# Reading a nanobody interface on a NifU family protein

Our target is a protein of the NifU family, or possibly one domain of it. The site we will look at is mostly helical surface, mixing charged and nonpolar side chains, with a neighboring loop.

Here is the target: MDEVSVAAAVEELRRPLRADGADLVLVRADPRTALVELRLELDGVGCAECILPPERLAEVVADVLRRGIPQEFELVLHDPRIPPA

And here is our starting binder, a nanobody: QVQLVESGGGSVQAGGSLRLSCAASGSISSFNAMAWFRQAPGKGREGVAVIFEGTTYADAVKGRFTISQDNAKNTLYLQMNSLKPEDTAMYYCAASHILLSPRQIFDPDFYQYWGQGTQVTVSS

The predicted pose of the binder on its target:
Amino acid sequence: MDEVSVAAAVEELRRPLRADGADLVLVRADPRTALVELRLELDGVGCAECILPPERLAEVVADVLRRGIPQEFELVLHDPRIPPA
Amino acid sequence: QVQLVESGGGSVQAGGSLRLSCAASGSISSFNAMAWFRQAPGKGREGVAVIFEGTTYADAVKGRFTISQDNAKNTLYLQMNSLKPEDTAMYYCAASHILLSPRQIFDPDFYQYWGQGTQVTVSS
């Protein structure tokens, strides 16, 4: 996978998130393992539940990344709304 | 390369019905939201009806308008019943693949694909 394509796809998701006071951070993109690791930031959000539930958000994030990244990759999304195991 | 083309607009008397269609040149199943917006002269675009996780309607049209889609025909529809003069506007089909919040469904800034619009005029 291509790091430029990853950055562009992530930036596309940041715009709607920032509009609600959230953000999306690219923790790492590892082309050797085909890993894209992201973290959802909710510090500025007045209503965290106004954003899609974690399962649905993860599906949208994955779909957007797959449109913008032509190669296969594994996605890890850290959503602070999901309690630690 | 996705193009959206609206049709079905026209003039109708108050109380009448119209059905708008929005044909897509690509698969509409690739969008996580499809919507109808409208714009009256001198006003901004306002949301009318959206398919996003389910259907949502603006209060002004609830119970009178029905949004639906036919994935086999790549077409979005708006059935408009009991039309009122205040429904007069240019109606636009829109699509998004980046909606992340129900609060965004009626904000035109979050839709990437737009049709050219079809005029609806409702006379008293």
């Amino acid at each position: 996978m291509d790091e430029v394509s990853v950055a562009a796809a992530v930036e596309e998701l940041r715009r709607p998130l920032r509009a609600d006071g959230a953000d999306l951070v690219l923790v790492r993109a590892d082309p050797r393992t085909a890993l894209v690791e992201l973290r959802l930031e909710l510090d500025g959000v007045g209503c965290a539940e106004c954003i899609l539930p974690p399962e649905r958000l993860a599906e949208v994030v994955a779909d957007v990344l797959r449109r913008g990244i032509p190669q296969e990759f594994e996605l890890v999304l850290h959503d602070p709304r999901i309690p630690p195991a | 390369q996705v193009q959206l083309v609206e049709s079905g607009g026209g003039s109708v008397q108050a109380g009448g019905s119209l059905r708008l269609s929005c044909a897509a040149s690509g698969s509409i199943s690739s969008f996580n939201a499809m919507a109808w917006f409208r714009q009256a002269p001198g006003k901004g675009r306002e949301g009318v009806a959206v398919i996003f996780e389910g259907t949502t309607y603006a209060d002004a049209v609830k119970g009178r308008f029905t949004i639906s889609q036919d994935n086999a025909k790549n077409t979005l529809y708006l059935q408009m019943n009991s039309l009122k003069p205040e429904d007069t506007a240019m109606y636009y089909c829109a699509a998004s693949h980046i909606l992340l919040s129900p609060r965004q469904i009626f904000d035109p800034d979050f839709y990437q694909y737009w049709g050219q619009g079809t005029q609806v005029t409702v006379s008293s």

Residues are numbered sequentially along each chain, without an antibody numbering scheme. Every structure is computed, and every verdict on binding is a prediction drawn from a modeled interface, not a measurement. At each step we make a mutation in the parent sequence, meaning the best design so far, and compare the two.

## The binder's CDR3 and CDR1

We begin with F110W in CDR3. The model cannot place the starting binder reliably, so we cannot say what F110 touches. Relative to the parent sequence, the mutation leaves the predicted association about the same. The placement stays uncertain with the larger ring, and we keep phenylalanine.

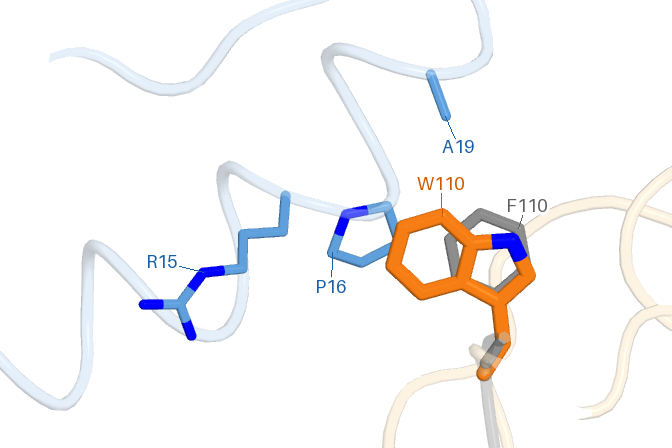
F110W is shown near target R15, P16 and A19, with the old side chain gray, the new one orange and target residues blue. Each close-up shows one of several predicted models, with close polar atoms joined by dashes; only those that persist from model to model count as bonds in the text.

Next comes L99D, also in CDR3, where the leucine's contacts are likewise unknown. This is likely a setback for predicted binding. Trading a nonpolar side chain for a charge may be costly, but without a trustworthy pose we have no contacts to explain it.

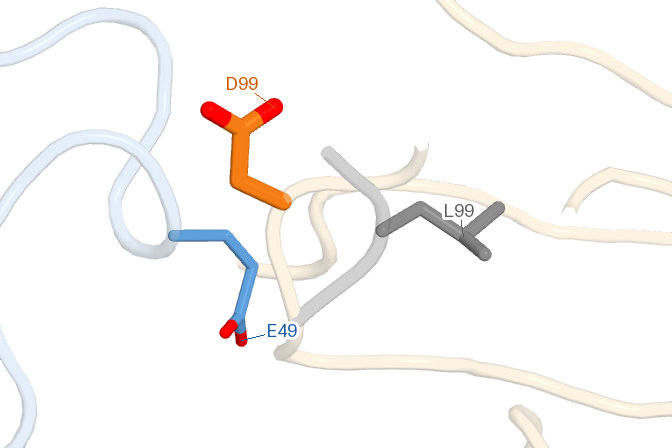
L99D is shown near target E49, with the old binder laid onto the new pose.

Over in CDR1, S30E puts a negative charge on a serine with no established partner. Upon this mutation, the complex is predicted to form about as readily. Its geometry remains unresolved.

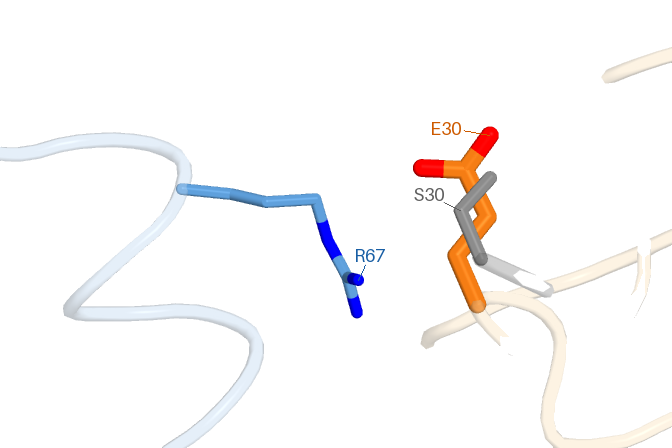
S30E is shown near target R67.

S30R gives the same serine the opposite charge. Introducing it leaves the predicted affinity essentially unchanged, again with no reliable placement. Neither charge makes a clear difference in this background, so serine stays.

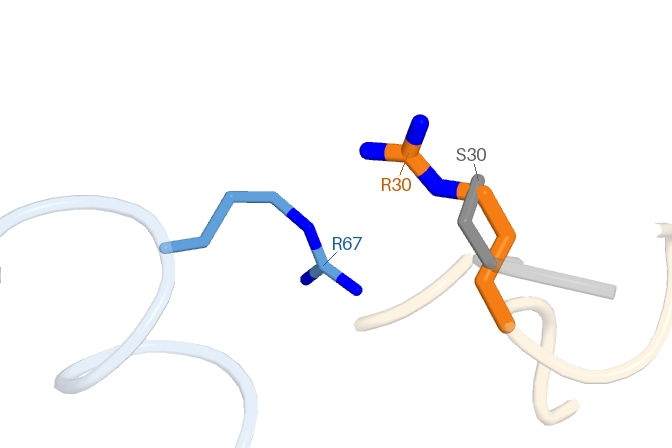
S30R is shown near target R67.

## CDR3 along the target's helix and loop

Now take Q104L, which replaces a polar CDR3 glutamine whose contacts we cannot assign. In the model, it seems that this variant binds far more strongly than the parent sequence. We now have a credible pose, with L104 resting against target P16 and A19. Those residues offer a nonpolar patch on the helix, which leucine can probably cover without the cost of stripping water from an amide. We carry Q104L forward.

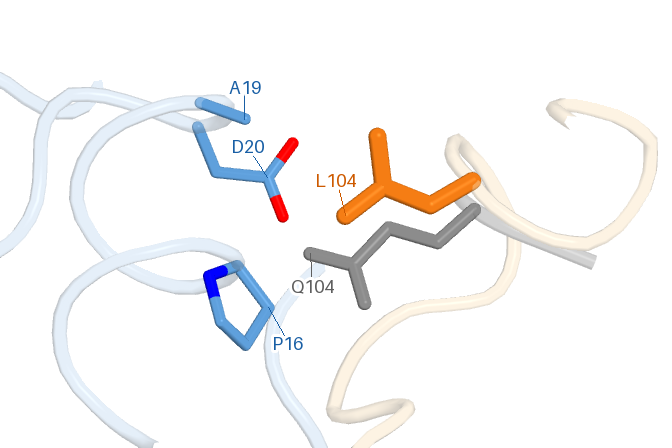
Q104L is shown with target P16, A19 and D20.

Nearby we make P102K, replacing a proline that only grazes C50 in the target's loop. Scoring this mutation suggests better binding. K102 forms a backbone-to-backbone hydrogen bond with C50. Elsewhere, binder S101 settles against C50, L104 reaches target D20, and Q112 hydrogen-bonds to target E12. Proline has no backbone NH and restricts the chain's shape, so removing it may be what lets the backbones pair. P102K joins the parent sequence.

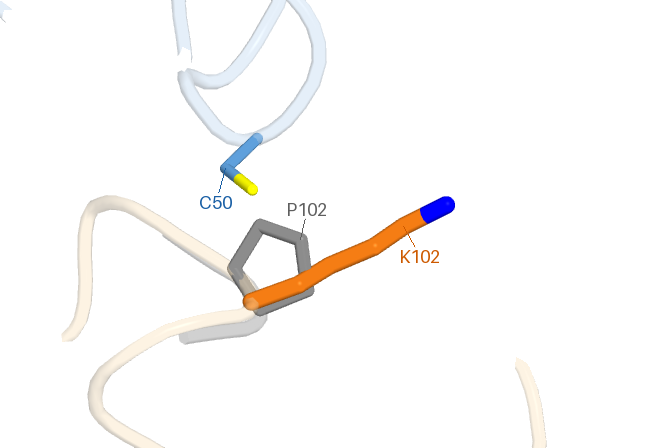
P102K is shown with target C50.

Next door is S101D. The serine hydrogen-bonds to target D20 and sits against C50 and I51. Relative to the parent sequence, the mutation greatly weakens the predicted association. D101 still touches C50, but it puts a negative charge against D20, and the hydrogen bond is gone. Binder L104 loses D20 and Q112 loses E12, although H97 picks up E12 and R103 meets C47. We have probably exchanged a hydrogen-bond donor for repulsion, and we keep serine.

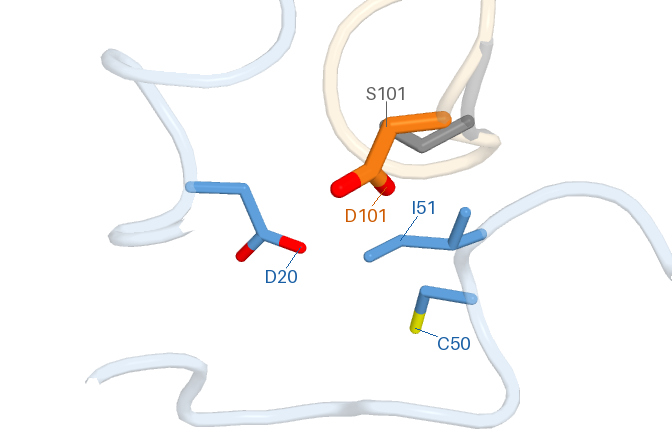
S101D is shown with target D20, C50 and I51.

What about K102R, where lysine holds target C50 through its backbone? For predicted binding, this is likely a wash. Arginine makes the same backbone bond, which fits the idea that the main chain does the work here. Both side chains are positive, though, so we have not tested whether charge matters. Lysine stays.

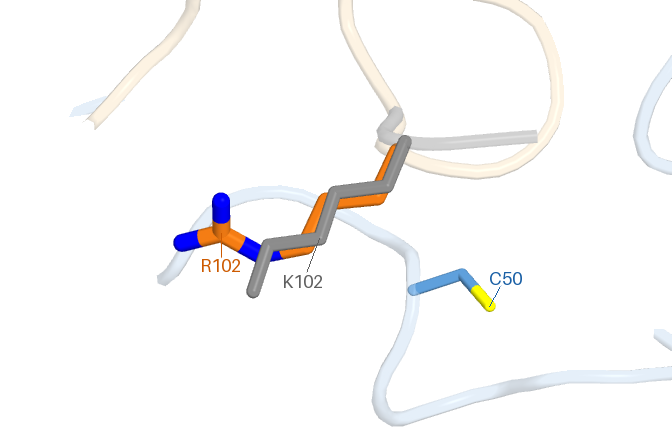
K102R is shown with target C50.

Earlier in CDR3 we make I98R, where isoleucine lies against target E12 and P16. Upon this mutation, the complex is predicted to form less readily. R98 gains a salt bridge with E12 and a hydrogen bond to its backbone, but it gives up P16 and comes close to the positive target R15. Binder S101 also slips off C50 and I51, and D109 loses its backbone hydrogen bond with R15. The salt bridge apparently cannot pay for the repulsion and lost packing, so isoleucine remains.

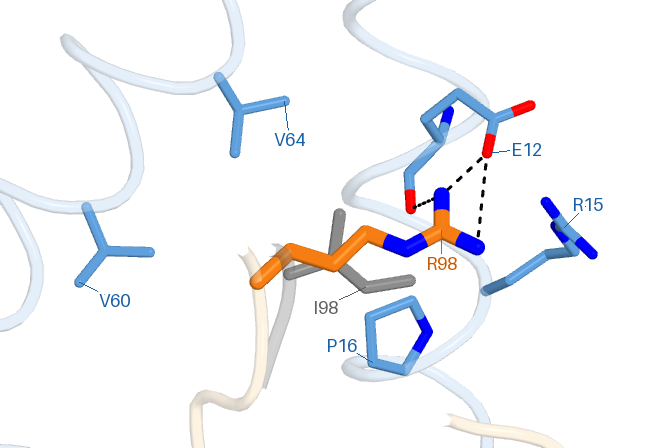
I98R is shown with target E12, R15, P16, V60 and V64.

## CDR2 and the edges of the interface

In CDR2, the binder's F52 leans on the target's L52; the matching numbers are a coincidence. Introducing F52Q sharply decreases the predicted affinity. The model can no longer place the binder with confidence. A polar amide is presumably a poor substitute for a ring against leucine, and we discard it.

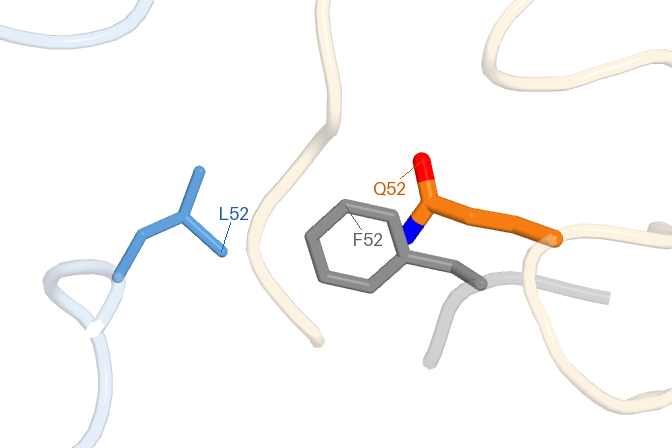
Binder mutation F52Q is shown with target L52.

F52M swaps that same ring for a flexible, nonpolar chain. It seems from the prediction that this variant binds less strongly than the parent sequence. Methionine still touches target L52, while the hydrogen bond to target E12 passes from binder Q112 to H97. Perhaps a flexible chain covers the leucine less well than a flat ring. Phenylalanine stays.

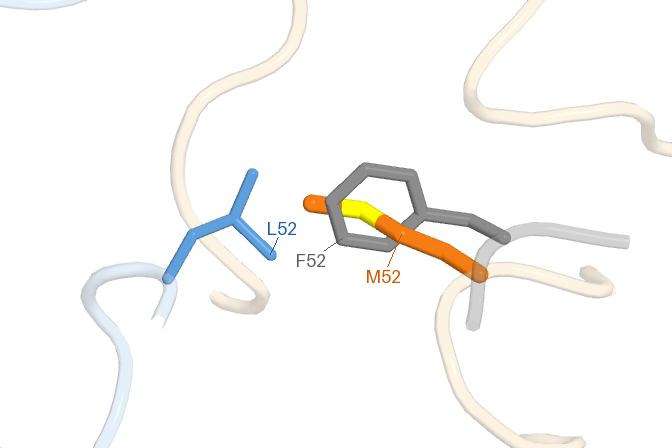
Binder mutation F52M is shown with target L52.

At the far end of CDR3 we make Q112D, replacing the glutamine that hydrogen-bonds to target E12. Scoring it suggests roughly unchanged binding. D112 forms a salt bridge with target R15 but also sits near the like charge of E12, which now bonds to binder H97. The gains and losses plausibly cancel, and we retain glutamine.

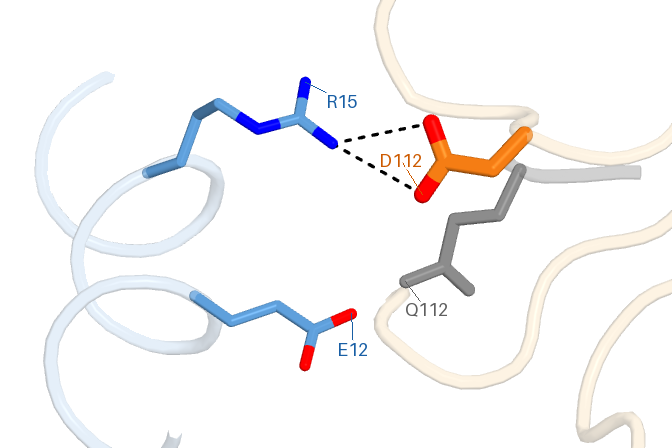
Q112D is shown with target E12 and R15.

Back in CDR2, F52I puts a branched side chain where the ring meets target L52. Relative to the parent sequence, it greatly weakens the modeled association. Isoleucine still reaches L52, but binder S101 loses target C50 and Q112 loses its bond to E12. Being nonpolar is evidently not enough. A shorter, branched shape may seat the binder differently, and we leave this mutation behind.

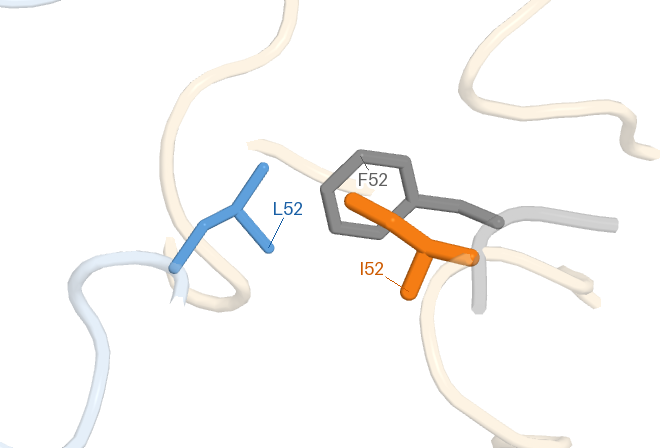
Binder mutation F52I is shown with target L52.

We return to CDR1 for S30A. In the current parent sequence, the serine has a backbone hydrogen bond with target R67. The mutation is likely neutral for predicted binding. Alanine only brushes R67, and binder H97 again takes over E12 from Q112. The bond to R67 appears dispensable, but with nothing gained we keep serine.

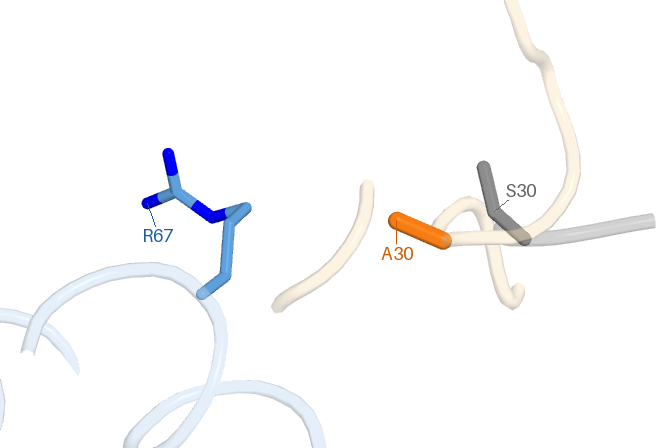
S30A is shown with target R67.

F52Y adds a hydroxyl to the binder ring that rests on target L52. Upon this mutation, the complex is expected to form less readily. Tyrosine keeps the L52 contact, and binder S30 gains a hydrogen bond to R67, so the contacts do not explain the decline. The hydroxyl may be awkward to accommodate. We stay with phenylalanine.

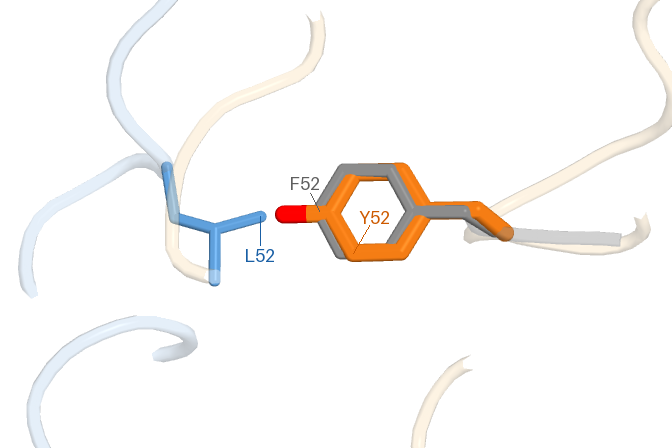
Binder mutation F52Y is shown with target L52.

## CDR3 between the target's helices

Now consider L100P. The binder's leucine touches target L17 and V60, and its backbone hydrogen-bonds to the backbone of target L52. Introducing proline increases the predicted affinity. P100 preserves that bond and the L17 contact, while trading V60 for P16. Its compact ring probably fits this nonpolar spot well and may steady CDR3 in its bound shape. We carry L100P forward.

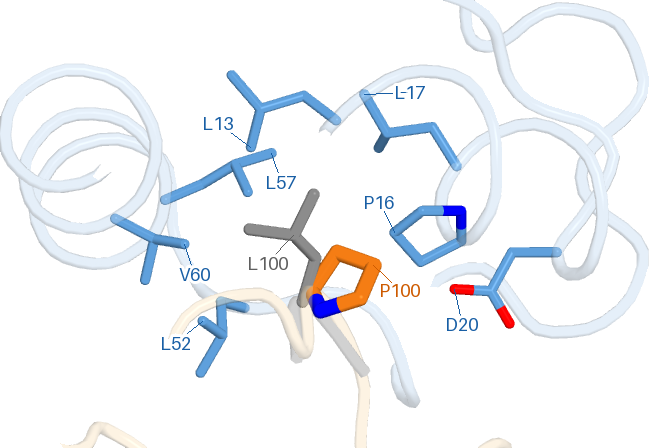
L100P is shown with target L13, P16, L17, D20, L52, L57 and V60.

P100Y then places a large aromatic side chain where proline meets target P16 and L17 and pairs with the L52 backbone. The model suggests that this variant binds far less strongly than the parent sequence. Tyrosine keeps those contacts, reaches target D20, I51 and L57, and hydrogen-bonds to D20. Binder K102 and R103 also gain contact with C50 and D20, respectively. But S101 comes away from C50 and I51, and L104 leaves A19. The bulky ring probably displaces its neighbors, a reminder that touching more of the target need not mean fitting it better. We keep proline.

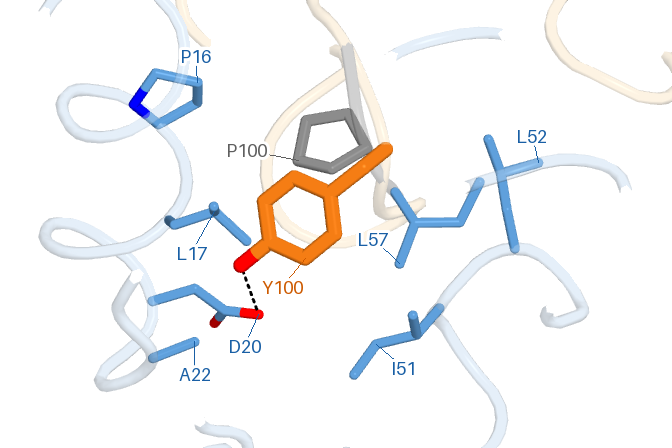
P100Y is shown with target P16, L17, D20, A22, I51, L52 and L57.

## The whole interface

The best design overall carries Q104L, P102K and L100P. It is predicted to bind far better than the starting nanobody, and its modeled interface is confident.

Here is its sequence: QVQLVESGGGSVQAGGSLRLSCAASGSISSFNAMAWFRQAPGKGREGVAVIFEGTTYADAVKGRFTISQDNAKNTLYLQMNSLKPEDTAMYYCAASHILPSKRLIFDPDFYQYWGQGTQVTVSS

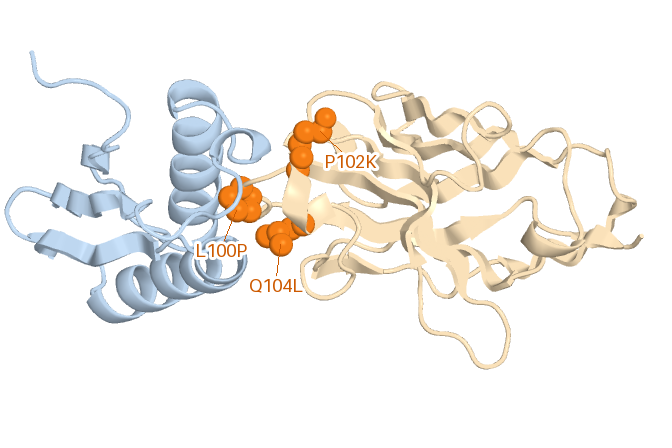
The final complex is shown with the target pale blue, the binder pale orange and the side chains that differ from the start as orange spheres.

So what does this target want? The predictions favor nonpolar cover for the helical patch around target P16, L17 and A19, supplied by binder I98, a compact proline at 100, leucine at 104 and F110. They favor backbone pairing with the target's loop, from binder 100 to L52 and from 102 to C50, with lysine or arginine doing equally well at 102. Between those positions, they favor a small hydrogen-bond donor, S101, facing target D20.

In CDR2, phenylalanine at binder 52 is the preferred partner for target L52, ahead of every replacement tried. Beside it, binder E53 forms a salt bridge with target R56, though no step tests its importance. Binder positions 30 and 112 look more forgiving.

The predictions argue against a negative charge at binder 101 beside target D20, arginine at 98 beside target R15, a bulky ring at 100, proline at 102 and glutamine at 104. Aspartate at 99 is also disfavored, though only tested before there was a reliable pose. Above all, they favor a close nonpolar fit and paired backbones over an extra salt bridge or hydrogen bond that unsettles its neighbors.